Biochemist: The site on this lumazine-binding protein from Pseudomonadota mixes aromatic rings with acidic and basic side chains. How can a nanobody cover the greasy parts while satisfying the charges beside them?

The target is: MKRITQAMVVSLAGMLQISTAGANEDIEQIKQVIQWYFDGTAQGKPALVEQAFLPSLELQYVDSSGAFKRWSGQTYISGIEEGRKNNRVGEIIAIDVTGDSAMAKATITNRNMVYTDYFLLLKLNQGWKITNKIFTRQQVRSHQYAK

The starting nanobody is: EVQLVESGGGLVQPGGSLRLSCAASGRSVRRKARAWYRQAPGKGRELVAGITSDGITKYADSVKGRFTISRDNAKNTLYLQMNSLRPEDTAVYYCVALRVDDEDAWDHPDDAHAYWGQGTLVTVSS

Structural biologist: Every structure and outcome here is computed rather than measured, with binding judged from the interfaces of predicted complexes. Numbering runs sequentially along each chain, not by an antibody scheme. Each design is compared with its parent, the best one so far.

Biochemist: Gain, loss or no change from D102L, H108E and A112V in CDR3?

Structural biologist: A predicted gain, and this design becomes the parent. Leu102 keeps contact with target Thr75 and adds Trp71. Where histidine hydrogen-bonds to target Arg137, Glu108 forms a salt bridge. Val112 reaches beyond target Thr41 to Ile80 and Arg88. Fuller nonpolar packing and charge pairing may both help, but their shares cannot be separated.

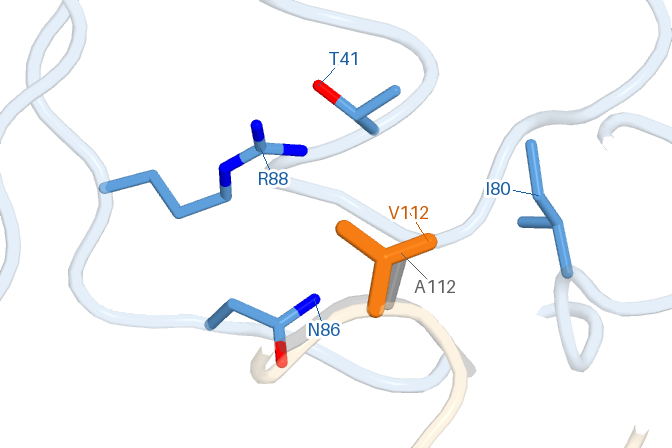
A112V with target Thr41, Ile80 and Arg88, showing the old side chain in gray, the new in orange and target residues in blue. These views use one predicted model apiece and draw its polar contacts as dashes; some don't hold up in repeat predictions, and the text doesn't count them.

Biochemist: Which binds more tightly, the parent or the design with V100I and D111E in CDR3?

Structural biologist: Neither; the predictions look equivalent, so the parent stays. Ile100 lies against target Trp71 and Thr75, as valine does. Glu111 keeps the hydrogen bond to target Asn110 and adds a salt bridge to Arg88, without evident benefit.

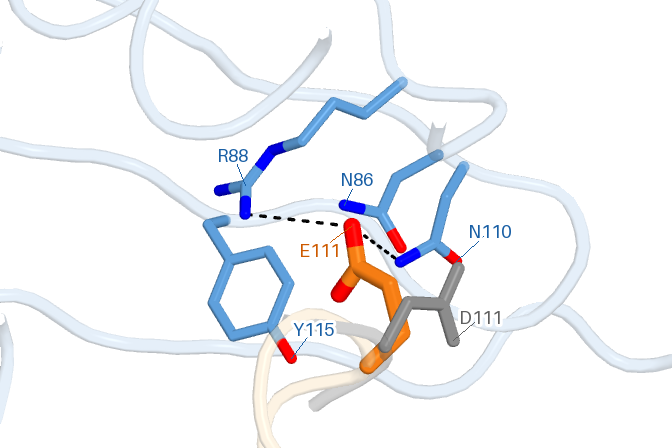
D111E with target Asn86, Arg88, Asn110 and Tyr115.

Biochemist: What is the impact of S28T and R31I, in CDR1, on binding strength?

Structural biologist: Predicted strength increases, and both replacements join the parent. Neither position holds a steady target contact before or after. Elsewhere, the backbone of binder Gly44 gains a hydrogen bond to target Gln139, while binder Asp104 loses its links to target Tyr61 and Lys69. These contacts do not explain the improvement.

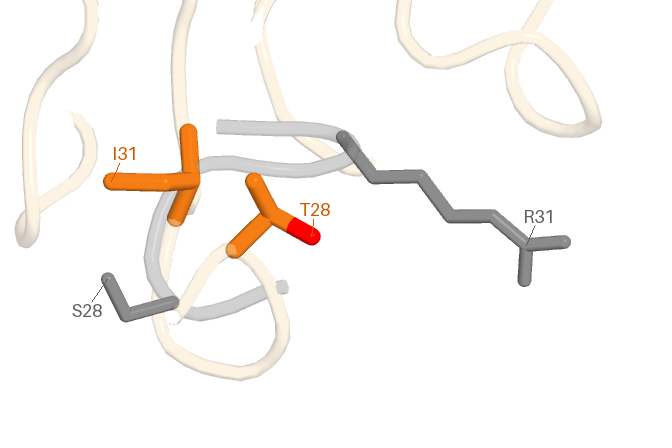
S28T and R31I, with no target residue near enough to draw.

Biochemist: Should the CDR3 combination L98I, V100I and D111E be avoided?

Structural biologist: Yes, modelled binding drops. Neither side chain at binder position 98 engages the target steadily. The isoleucine at 100 trades target Thr75 for Trp71, and Glu111 gains a salt bridge to target Arg88. Binder Asp110 stops resting against target Tyr76, which might contribute, but the cause is unclear.

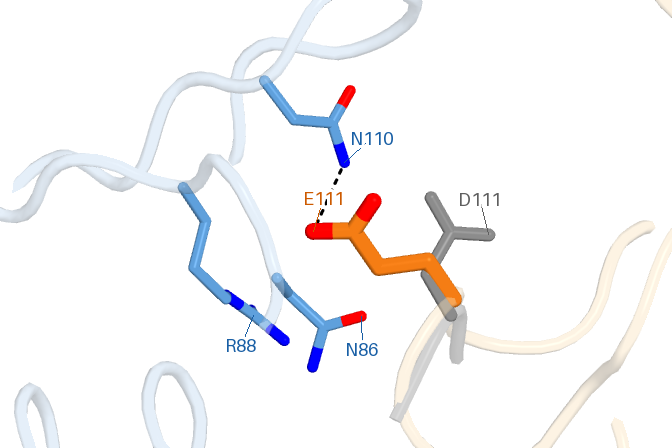
D111E with target Asn86, Arg88 and Asn110.

Biochemist: Do R99Y, D107Y and D110I, also in CDR3, bring a gain, a loss or no change?

Structural biologist: A large predicted loss, and the nanobody shifts on the target. Tyr99 lacks arginine's hydrogen bond to the backbone of target Gly79, and Tyr107 loses the bonds to target Ser64. Ile110 gives up both a hydrogen bond to target Tyr76 and a salt bridge to Arg88. Together, these polar links probably hold the loop in place.

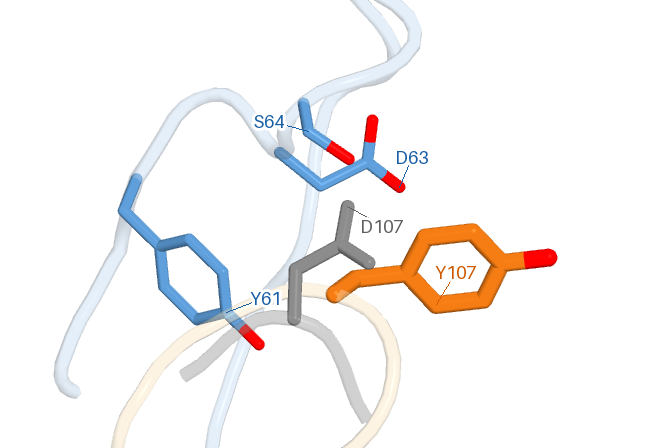
D107Y with target Tyr61, Asp63 and Ser64.

Biochemist: Compare the parent with A33S in CDR1 plus D107E in CDR3. Which binds more tightly?

Structural biologist: They are predicted to bind about equally, so the parent stands. Binder position 33 has no lasting target contact either way. Glu107 preserves the hydrogen bonds to target Ser64 and reaches Arg137 for a salt bridge, yet remains beside the like charge of target Asp63. Either acid seems acceptable here.

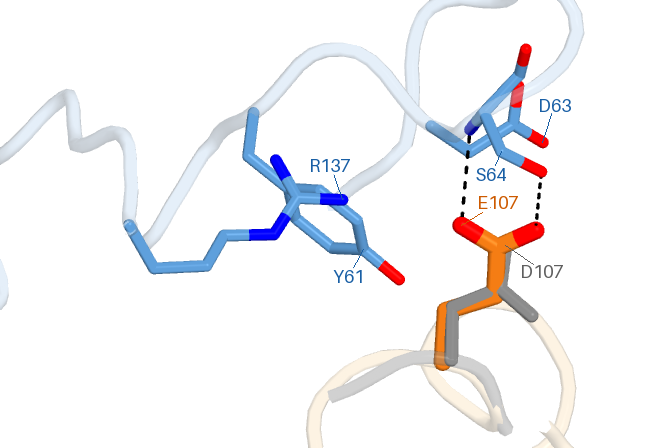
D107E with target Asp63, Ser64 and Arg137.

Biochemist: How do L102K and D110T, both in CDR3, affect binding strength?

Structural biologist: Computed strength decreases. Lys102 still leans on target Trp71 and adds a hydrogen bond to the backbone of Arg70. Thr110 loses the aspartate's links to target Tyr76 and Arg88. That is the likelier cost, since a neutral hydroxyl cannot replace a carboxylate in a salt bridge.

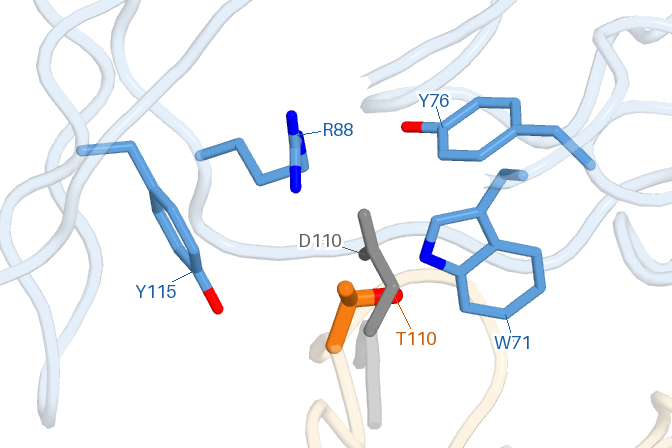
D110T with target Trp71, Tyr76 and Arg88.

Biochemist: Should L98I, D107E and D111E together be avoided?

Structural biologist: Not necessarily; the design is predicted to be neutral, though it is not carried forward. Ile98 makes no steady contact, Glu107 keeps a hydrogen bond to target Ser64, and Glu111 keeps those to target Arg84 and Asn110. The longer acids appear to do much the same job as the shorter ones.

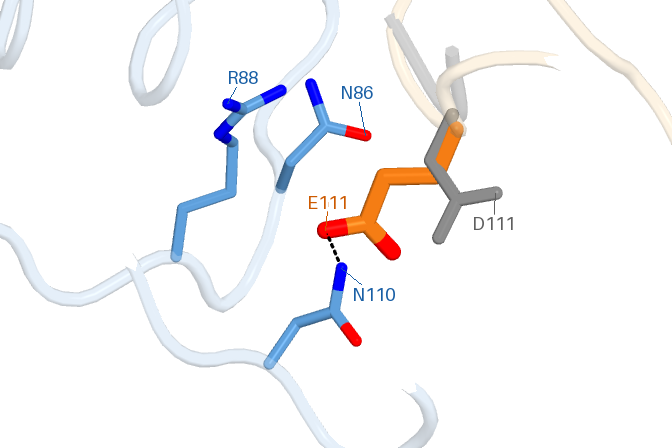
D111E with target Asn86, Arg88 and Asn110.

Biochemist: Gain, loss or no change from R99Y and E108Y?

Structural biologist: A predicted loss. Tyr99 exchanges the hydrogen bond to target Gly79 for one to Glu81. Tyr108 leaves target Tyr61 and Arg137 and only grazes Met113 and Gln139. Losing the salt bridge at binder position 108 is a plausible cause, although either replacement could contribute.

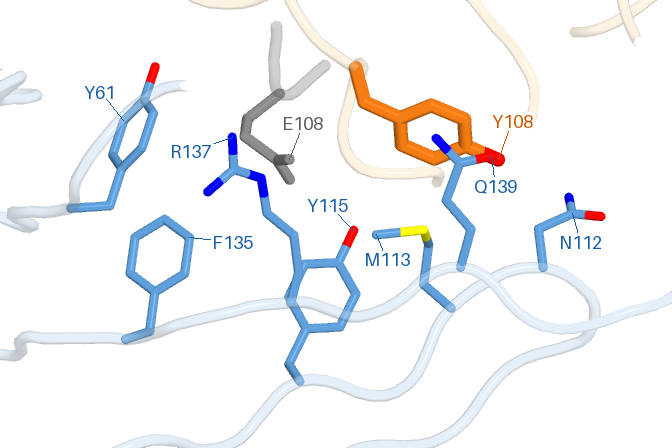
E108Y with target Tyr61, Met113, Arg137 and Gln139.

Biochemist: Which holds the target more tightly, the parent or the design with E108Y, V112W and H113I in CDR3?

Structural biologist: The parent, by a wide predicted margin. Tyr108 again forfeits the salt bridge. Trp112 swaps target Thr41 and Asn86 for Gly79 and Ile80, and Ile113 lacks histidine's hydrogen bond to the backbone of target Tyr76. Binder Asp110 also lets go of that tyrosine, suggesting that the added bulk disturbs neighboring contacts.

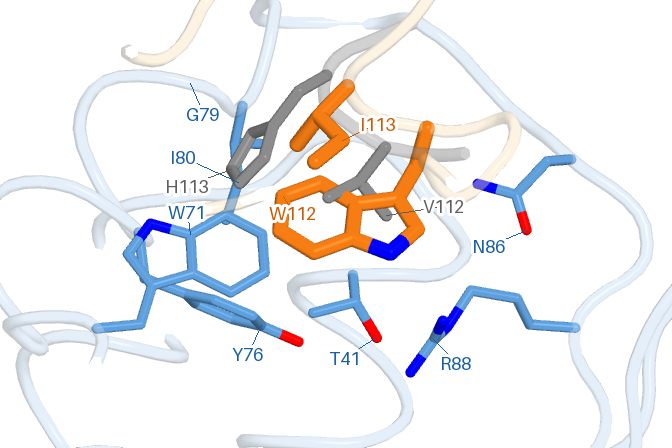
V112W and H113I with target Thr41, Trp71, Tyr76 and Arg88.

Biochemist: What do R99Y, D104S and D107T in CDR3 do to binding strength?

Structural biologist: It falls sharply in the prediction. Ser104 gains packing and a backbone hydrogen bond with target Trp71, whereas aspartate only brushes the target. However, Tyr99 loses the bond to target Gly79, and Thr107 scarcely reaches target Asp63 and Ser64. Those losses apparently outweigh the new contact.

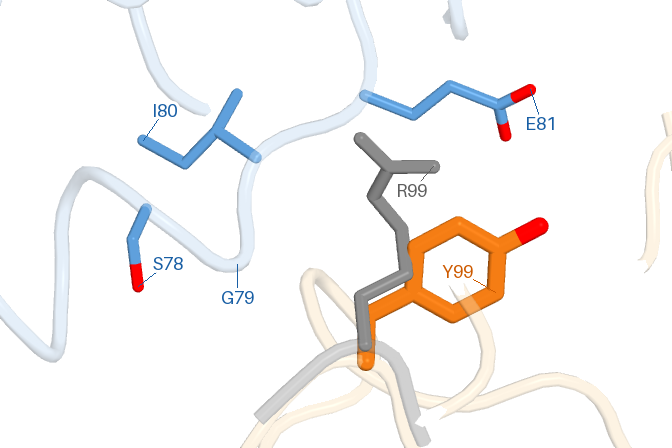
R99Y with target Ser78, Gly79, Ile80 and Glu81.

Biochemist: Should a designer avoid combining A105W, D110L and D111E in CDR3?

Structural biologist: Yes, binding is expected to drop. The small Ala105 sits against target Tyr61 and Trp71, while tryptophan finds no stable contact, perhaps for lack of room. Leu110 touches target Trp71 but abandons Tyr76 and Arg88, and Glu111 here loses the hydrogen bond to target Asn110.

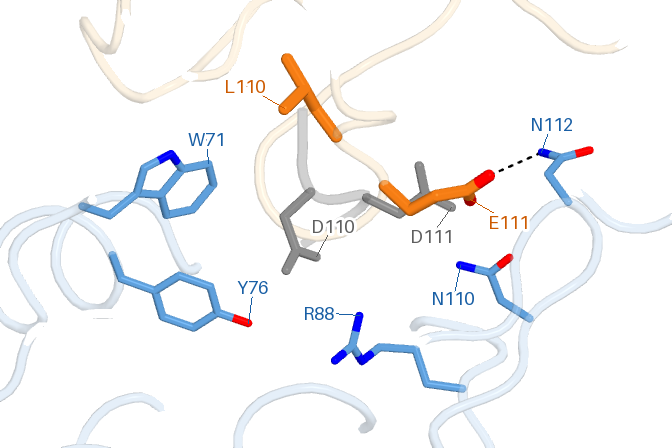
D111E and D110L with target Trp71, Tyr76, Arg88 and Asn110.

Biochemist: Is D107R with E108R a gain, a loss or no change?

Structural biologist: A large computed loss. Arg107 removes the like-charge pairing with target Asp63 and retains a hydrogen bond to Ser64. Arg108 has only a backbone hydrogen bond to target Arg137 in place of the salt bridge. Two added positive charges probably suit the surroundings of that arginine poorly.

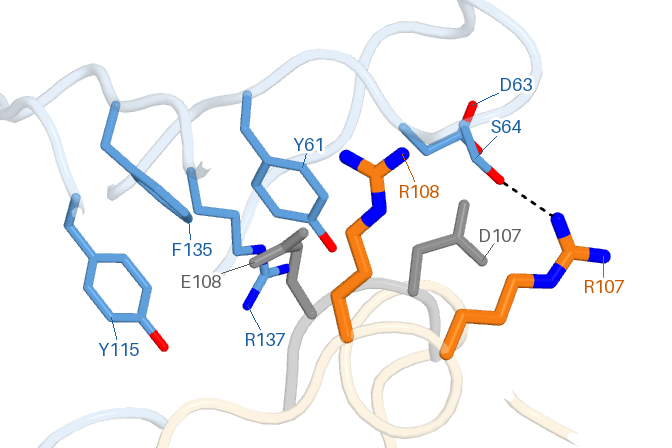
D107R and E108R with target Asp63, Ser64 and Arg137.

Biochemist: Set V100Y, L102Y and A114Y, all in CDR3, against the parent. Which binds more tightly?

Structural biologist: The parent is predicted to, by far. The tyrosines keep the old contacts, with target Thr75, Trp71 and Arg84 respectively, and find no new partners. Meanwhile binder Asp110 loses its hold on target Tyr76. The rings may displace the loop, though their own contacts do not explain so large a drop.

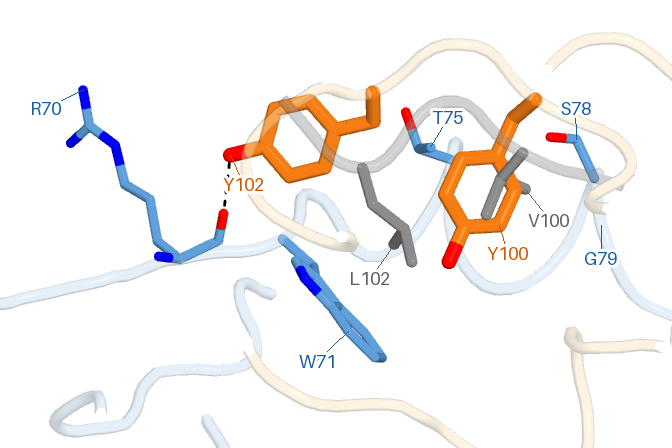
V100Y and L102Y with target Arg70, Trp71 and Thr75.

Biochemist: What is the effect of P109V, H113N and A114Y in the same loop?

Structural biologist: Modelled binding weakens. Proline only skims target Tyr115, whereas Val109 meets target Trp71. Asn113 hydrogen-bonds to the backbones of target Tyr76 and Gly79 but lacks histidine's packing against that tyrosine. Tyr114 keeps its backbone bond to target Arg84, while binder Asp111 loses its own. Removing proline's rigidity may also matter.

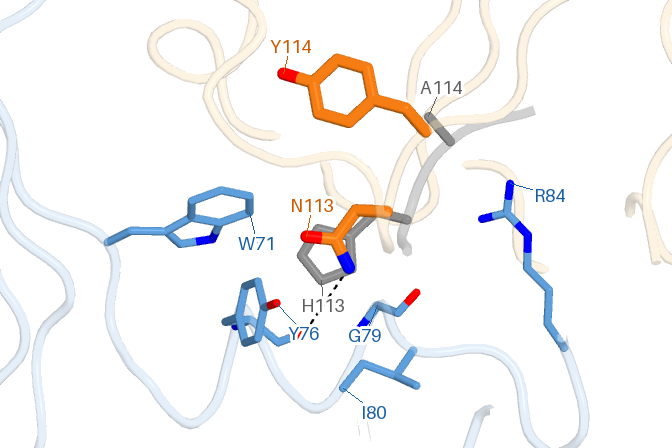
H113N and A114Y with target Tyr76, Gly79 and Arg84.

Biochemist: Should E108Q with V112A be avoided?

Structural biologist: Yes, predicted binding declines. Gln108 is about the size of glutamate and still touches target Arg137, but has no charge for a salt bridge. Ala112 only grazes the patch where valine meets target Thr41, Tyr76, Asn86 and Arg88. Both charge and fit plausibly count, though neither is tested alone.

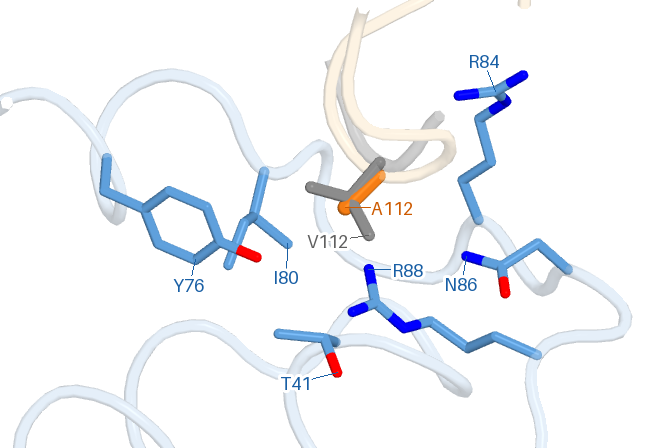
V112A with target Thr41, Tyr76, Asn86 and Arg88.

Biochemist: Which design is best overall?

Structural biologist: The one carrying S28T, R31I, D102L, H108E and A112V. It is predicted to bind far better than the start, and its interface is modelled with confidence.

Its sequence is: EVQLVESGGGLVQPGGSLRLSCAASGRTVRIKARAWYRQAPGKGRELVAGITSDGITKYADSVKGRFTISRDNAKNTLYLQMNSLRPEDTAVYYCVALRVDLEDAWDEPDDVHAYWGQGTLVTVSS

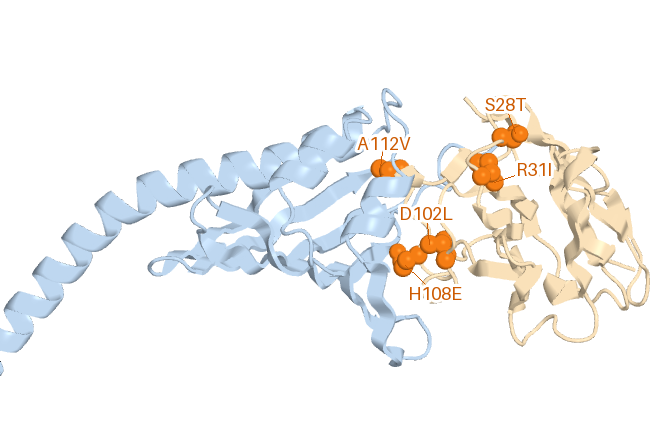
The whole final complex, with the target pale blue, the binder pale orange and side chains that differ from the start as orange spheres.

Biochemist: So what does this target want from a binder?

Structural biologist: The predictions favor a CDR3 that combines acids with compact nonpolar side chains, although the replacements come in groups, so each preference is an inference. Binder Glu108 pairs with target Arg137, and binder Asp110 with target Arg88 and Tyr76. Binder positions 107 and 111 can take either acid. The binder's Arg99 and His113 supply hydrogen bonds to the target's helical backbone.

For packing, the favored residues are valine at binder position 112, with Val100, Leu102 and Ala105 along the surface formed by target Thr75, Trp71 and Tyr61. The CDR1 pair Thr28 and Ile31 is also favored, for no evident reason.

The predictions argue against removing or reversing the negative charges at binder positions 107, 108 and 110. They also disfavor new tyrosines or tryptophans in CDR3, since every design that introduces one fares worse than its parent.